The target is the Excinuclease ABC C subunit domain protein from Ilyobacter.

Target sequence: MGKKVPYYIYILRCQDNSLYTGIARDWQKRYIEHLEGRGAKYTRSHKPIGIEGVWEAFGRAEACKVEYFVKSFRKNKKELFLIEDEMLVKEVFQRLQVEIKKEKIILSKI

Starting binder sequence: QEYIPVSIRIRFKGKRYYAYLLIKKKKGKAKLYLSDMDTGDLKKYDYKMKVENEDDAEELAKAIEKLVKKVLQ

Here is the predicted structure of the unmutated complex.
Amino acid sequence: MGKKVPYYIYILRCQDNSLYTGIARDWQKRYIEHLEGRGAKYTRSHKPIGIEGVWEAFGRAEACKVEYFVKSFRKNKKELFLIEDEMLVKEVFQRLQVEIKKEKIILSKI
Amino acid sequence: QEYIPVSIRIRFKGKRYYAYLLIKKKKGKAKLYLSDMDTGDLKKYDYKMKVENEDDAEELAKAIEKLVKKVLQ
Repeated sequence: MGKKVPYYIYILRCQDNSLYTGIARDWQKRYIEHLEGRGAKYTRSHKPIGIEGVWEAFGRAEACKVEYFVKSFRKNKKELFLIEDEMLVKEVFQRLQVEIKKEKIILSKI
Repeated sequence: QEYIPVSIRIRFKGKRYYAYLLIKKKKGKAKLYLSDMDTGDLKKYDYKMKVENEDDAEELAKAIEKLVKKVLQ
């Protein structure tokens, strides 16, 4: 019986103020790939300027479901997921029956 | 996770930056990725750095802020 491994859903802020959603097993390495122009086509033409949120899911399939769910929303709703600390966790559980946990990585400073 | 990720948004001399610091656990090493939030330009730095408590958010915030101000001077 194989144990599901963590997979992460992340949201990047790009220089044009757009948001990019992706998944990775190693989100720390994936963010560096985006920064260095080795990421997705979108982030090569829209340089990332920060990571806004990261959530842990238990399994790649689960992370894929969450990624697709997040991508279905307009930017304004994605912004709410970033502002309301537990909103994505609650909506993903209610609508997808998938459990995710927000990672603590951002120390806000004005 | 092999690294402790720390990030801040900082304004320095009227410019906005996003700093992303990866601290390698128990190695006294860190990498700083500093993004200009207006242009998207990226600068990378390697540092020797130790943290006493990897879960101390205040210590981590002070460490990255000090480092960012040093490289932007």

All structures and binding outcomes here are computed predictions, not experimental measurements.

## Mutant 1: position 35

The first swap is S to T at position 35, in the binder's third strand, where serine only grazes target L35, P48 and I49. The mutant comes out ahead in the prediction and becomes the parent sequence. Threonine rests against target I49, probably helped by its extra methyl group, although binder Y18 loses contact with target Y31.

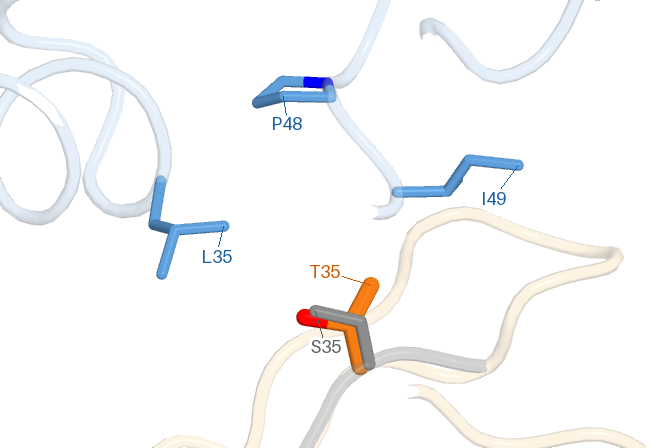
S to T at position 35, with the old side chain gray, the new one orange and target L35, P48 and I49 blue. Only one of the repeated predictions is pictured each time, with dashes for its possible hydrogen bonds; the description keeps to bonds found in a majority of the models.

## Mutant 2: positions 7, 9 and 33

This mutant combines S to W at position 7, R to D at position 9 and Y to M at position 33. In the binder's first strand, S7 pairs its backbone with target I106, while R9 forms a salt bridge with target E52 and a backbone hydrogen bond with I110. Binder Y33 lies against target I32 and L35.

The modelled interface deteriorates sharply, and the swaps are dropped. No reliable bound arrangement emerges. Putting an acid near target E52 is one plausible cause, but the three effects cannot be separated.

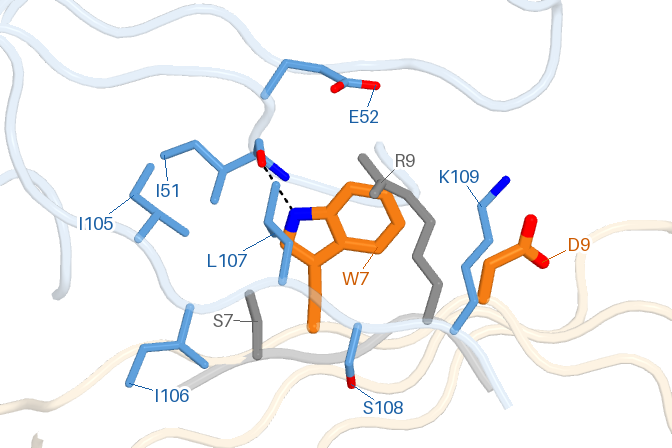
S to W at position 7 and R to D at position 9, with target I51, E52 and I105 through K109.

## Mutant 3: position 20

Y to F at position 20 removes the hydroxyl from a second-strand ring that sits against target W27 and Y31. This mutant is expected to be a much stronger binder and is the new parent sequence. Phenylalanine keeps both aromatic partners, so the contacts alone do not explain the gain. Perhaps the hydroxyl was costly to bury without a good hydrogen-bonding partner.

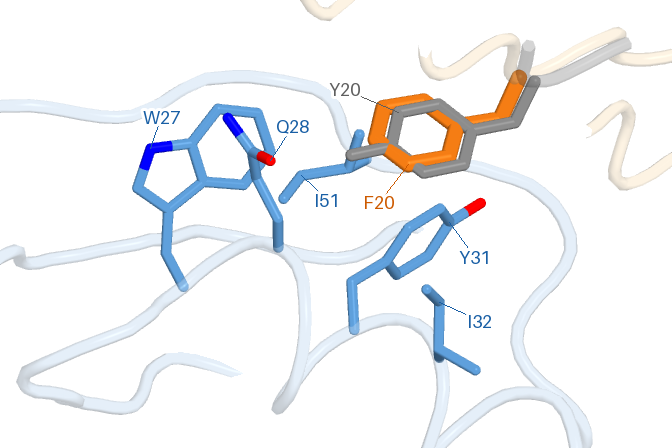
Y to F at position 20, with target W27, Q28, Y31, I32 and I51.

## Mutant 4: position 5

The swap P to L at position 5 replaces a first-strand proline that touches target W27 and Q28. It scores far below the parent sequence, so proline stays. The mutant cannot be placed reliably on the target. Proline's compact ring or its restraint of the backbone may be what this site needs.

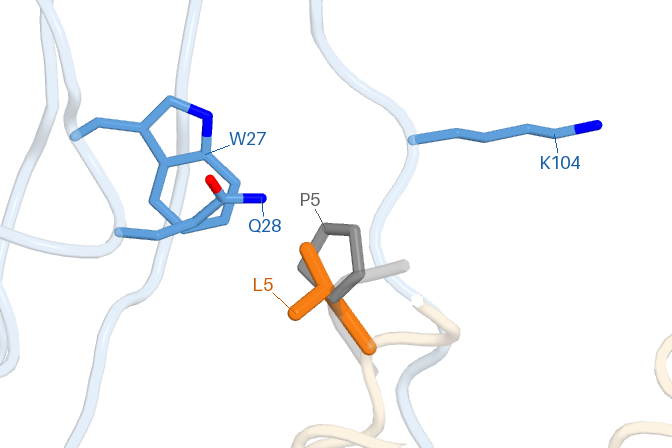
P to L at position 5, with target W27, Q28 and K104.

## Mutant 5: position 57

In the binder's helix, A to V at position 57 enlarges a side chain that meets target I106. The prediction is essentially unchanged, and the swap is not kept. Valine touches the same residue, apparently gaining little from its added bulk.

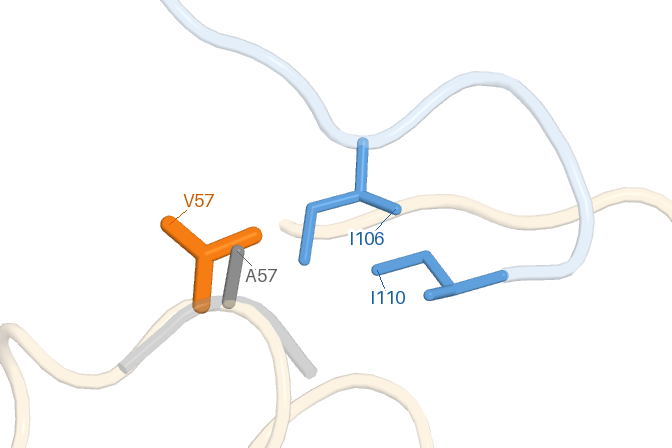
A to V at position 57, with target I106 and I110.

## Mutant 6: position 10

I to S at position 10 alters a first-strand residue with no lasting target contact. The mutant scores level with the parent sequence, which is retained. Serine makes no consistent contact either, which probably explains why such different chemistry matters so little.

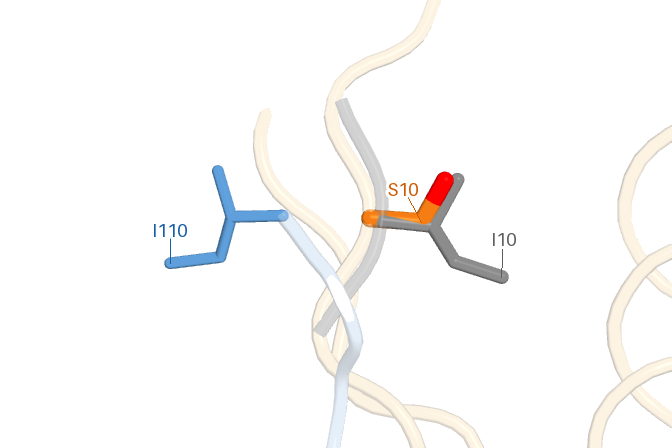
I to S at position 10, with target I110.

## Mutant 7: positions 3, 8 and 37

The swaps are Y to Q at position 3, I to E at position 8 and M to L at position 37. The binder's loop residues Y3 and M37 respectively brush target Q28 and rest on target I49, while its strand residue I8 meets target L107.

The mutant comes out far behind in the prediction and is discarded. Binder Q3 and E8 hydrogen-bond to target Q28 and S108, and the leucine still reaches I49. However, binder Y18 and L42 lose target I51 and E36. The new polar bonds may not repay the lost packing, though no single swap can be blamed.

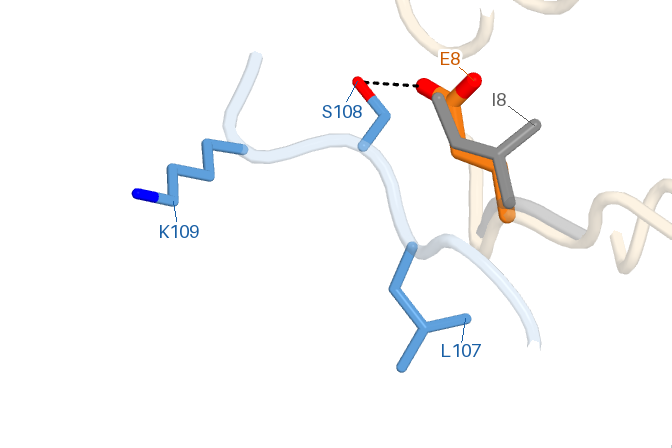
I to E at position 8, with target L107, S108 and K109.

## Mutant 8: positions 7, 24 and 57

Here S to G at position 7 joins K to N at position 24 and A to E at position 57. Binder S7 hydrogen-bonds to the target backbone at I106 and L107, binder A57 touches target I106, and binder K24 has no stable target partner.

The modelled interface improves, and all three swaps enter the parent sequence. Binder G7 pairs its backbone with target I105 and L107. Binder E57 lies along target K104 and L107, forming a salt bridge with the lysine, while N24 stays out of contact. Elsewhere, binder L60 gains target L107, binder L42 loses target E36, and binder R9 approaches the like-charged target R13. A better fit to the target's C-terminal loop seems likely, but credit belongs to the set.

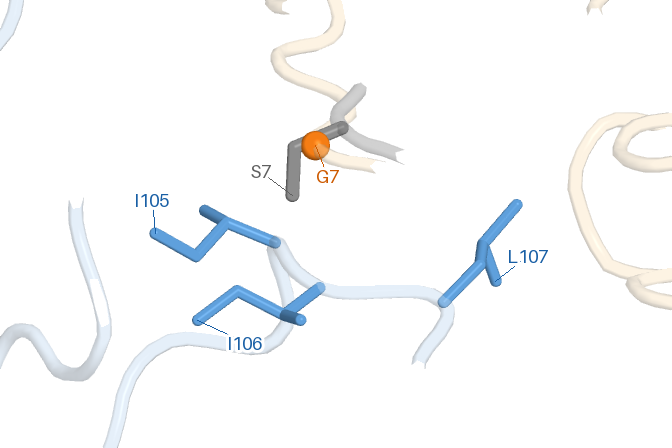
S to G at position 7, with target I105, I106 and L107.

## Mutant 9: position 22

L to A at position 22 shortens a second-strand side chain that leans on target Q28. A much weaker binder is expected, so leucine remains. Alanine hardly reaches Q28, and binder P5 and G7 lose target I105 as several contacts move to I106. Leucine may help set the position of the whole sheet.

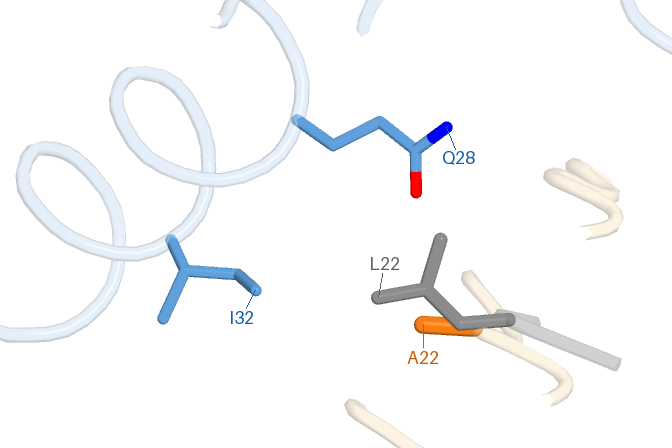
L to A at position 22, with target Q28 and I32.

## Mutant 10: position 20

F to W at position 20 enlarges the ring nestled among target W27, Y31 and I51. This mutant scores far below the parent sequence and is set aside. Tryptophan keeps those partners and adds target I105, but binder P5 loses I105 and binder L22 loses target Q28. The larger ring appears to gain its contact by displacing its neighbours.

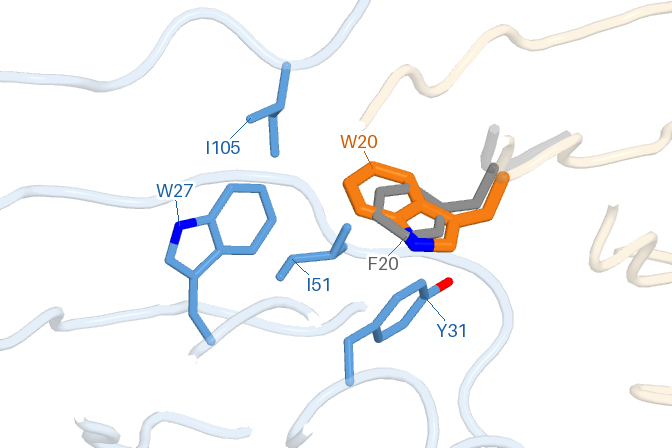
F to W at position 20, with target W27, Y31, I51 and I105.

## Mutant 11: position 40

In the fourth strand, G to W at position 40 replaces a glycine that skims target Q15, K47 and I49. The modelled interface deteriorates, and glycine is kept. Tryptophan covers all three residues, but binder D38 loses its hydrogen bond to target Q15, binder D41 its salt bridge to target K47, and binder L60 its contact with target L107. These losses probably outweigh the added packing.

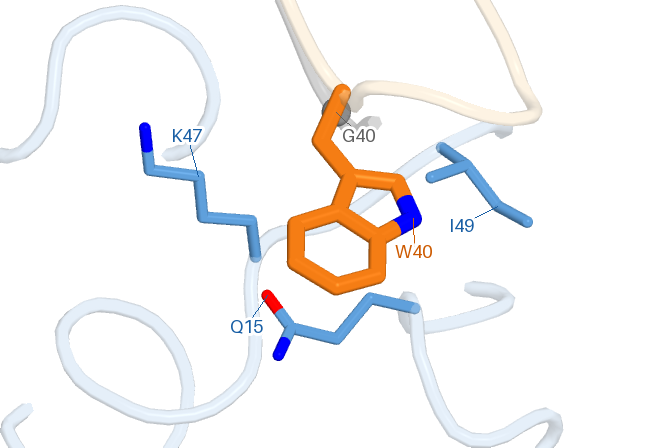
G to W at position 40, with target Q15, K47 and I49.

## Mutant 12: position 22

L to F at position 22 puts an aromatic ring where leucine meets target Q28. In the prediction it comes out far behind, leaving the parent sequence unchanged. Phenylalanine reaches target Q28 and I32, yet binder P5 parts from target I105, and binder V6 and I8 from target L107. Alanine causes a similar shift, suggesting that this position needs leucine's particular size and shape.

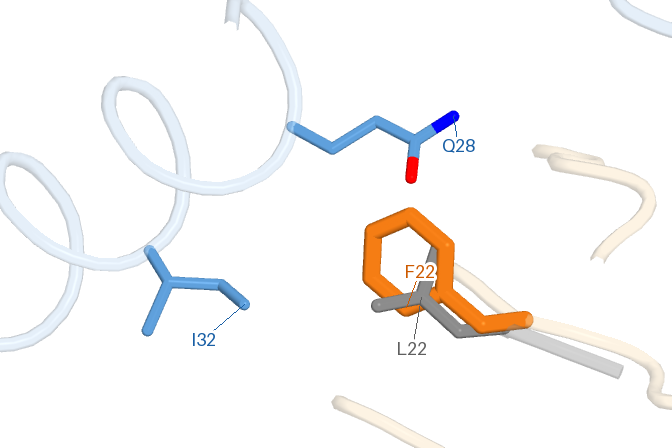
L to F at position 22, with target Q28 and I32.

## Mutant 13: positions 7, 44 and 61

This mutant carries G to V at position 7, K to H at position 44 and A to M at position 61. Binder G7 pairs with the backbone of target I105 and L107, binder K44 forms a salt bridge with target E36, and binder A61 touches target I110.

It is expected to be a far weaker binder, and none of the swaps is kept. Valine's side chain meets target I105 and L107 while its backbone pairing slides to I106 and S108. Methionine also meets target S108, and histidine, usually uncharged, loses the salt bridge. Both the shifted pairing and the missing charge could contribute.

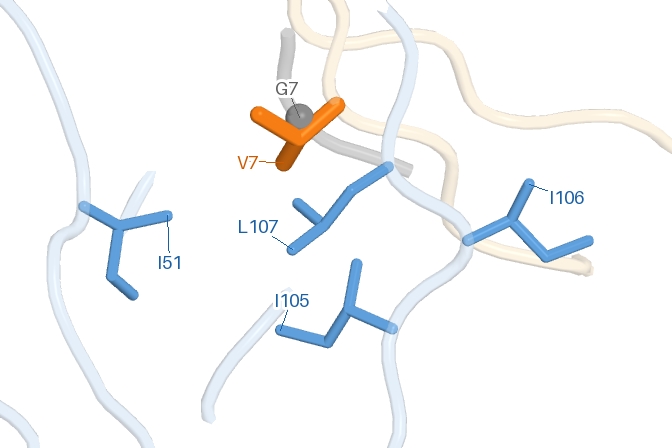
G to V at position 7, with target I51, I105, I106 and L107.

## Mutant 14: position 20

F to L at position 20 removes the ring that contacts target W27, Y31 and I51. The mutant scores below the parent sequence, so phenylalanine stays. Leucine holds only Y31, and binder V6, G7 and I8 lose target L107. It is probably too small to fill the space that the flat ring occupies.

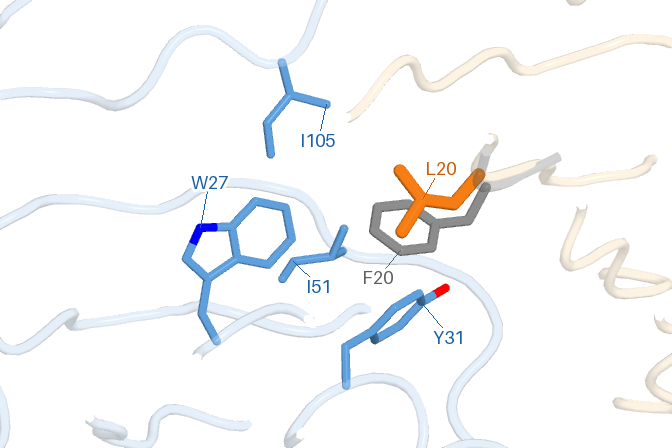
F to L at position 20, with target W27, Y31, I51 and I105.

## Mutant 15: position 42

L to V at position 42 trims a fourth-strand residue lying against target L35. The prediction barely moves, and the parent sequence stands. Valine maintains that contact. The salt bridge from binder K44 to target E36 disappears, hinting that it contributes little.

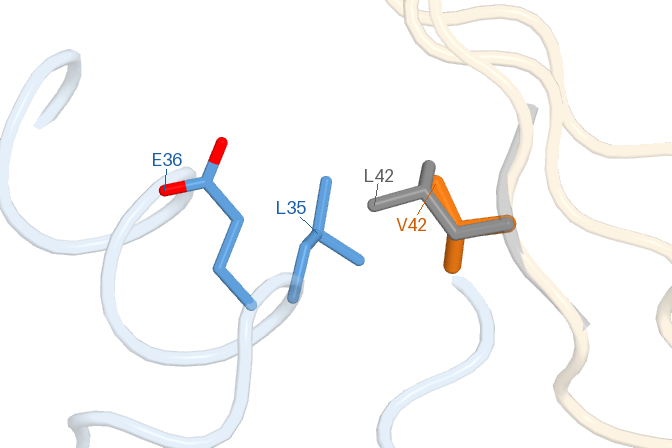
L to V at position 42, with target L35 and E36.

## Mutant 16: position 65

E to T at position 65 changes a helix residue in glancing contact with target I110. Mutant and parent sequence score about the same, and the swap is not adopted. Threonine sits more fully against I110, but packing on the target's last residue seems to add little.

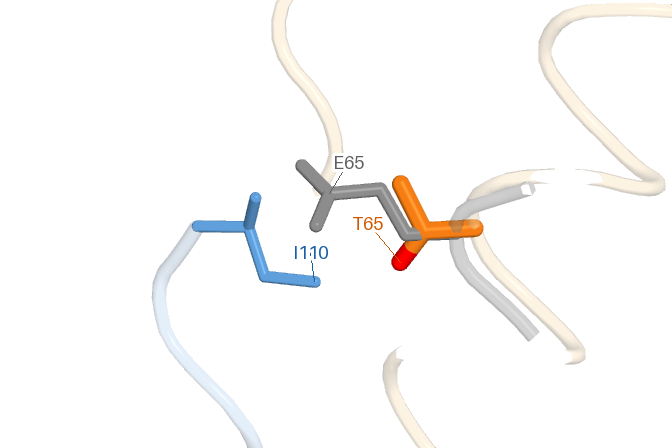
E to T at position 65, with target I110.

## Mutant 17: positions 35, 37 and 58

The swaps are T to N at position 35, M to L at position 37 and E to D at position 58. Binder T35 and M37 both rest on target I49, and binder E58 just reaches target I110.

The modelled interface deteriorates greatly, and the mutant is dropped. Binder N35 and L37 still touch target I49, while binder D58 has no lasting contact and binder Y18 loses target I51. Mutant 7 shares both that loss and the leucine at position 37, which casts suspicion on this swap without isolating it.

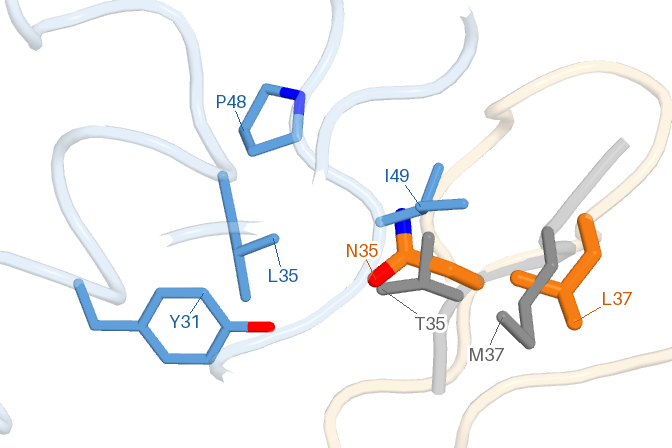
T to N at position 35 and M to L at position 37, with target Y31, L35, P48 and I49.

## The resulting design and what the target favors

The best design is mutant 8, which is expected to be a much stronger binder than the start and has a confidently predicted interface. It carries S to G at position 7, Y to F at position 20, K to N at position 24, S to T at position 35 and A to E at position 57.

Final binder sequence: QEYIPVGIRIRFKGKRYYAFLLINKKKGKAKLYLTDMDTGDLKKYDYKMKVENEDDEEELAKAIEKLVKKVLQ

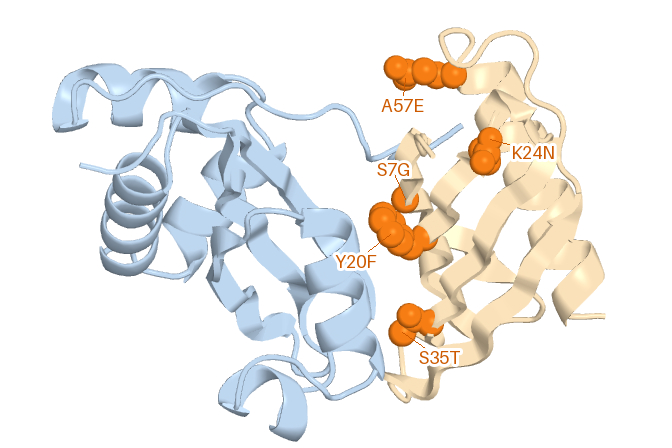
The final complex, with the target pale blue, the binder pale orange and side chains that differ from the start as orange spheres.

The predictions favor closely sized nonpolar side chains around target W27, Q28 and Y31: phenylalanine at binder position 20, proline at 5 and leucine at 22. At target I49 they favor threonine over serine at binder position 35, alongside the retained Y18 and M37.

Along the target's C-terminal loop, the favored design uses binder G7 for backbone pairing, V6, I8 and L60 for hydrophobic packing on target L107, and an acidic residue at 57 opposite target K104. The support for glycine and glutamate comes only from combined swaps. Binder R9 and D41 supply charges that complement target E52 and K47.

Binder positions 10, 42 and 65 tolerate the swaps tried. The predictions argue against adding a hydroxyl to the ring at 20, changing size at 20 or 22, putting leucine at 5 or adding a bulky ring at 40, and more generally against gaining one contact at the expense of those around it.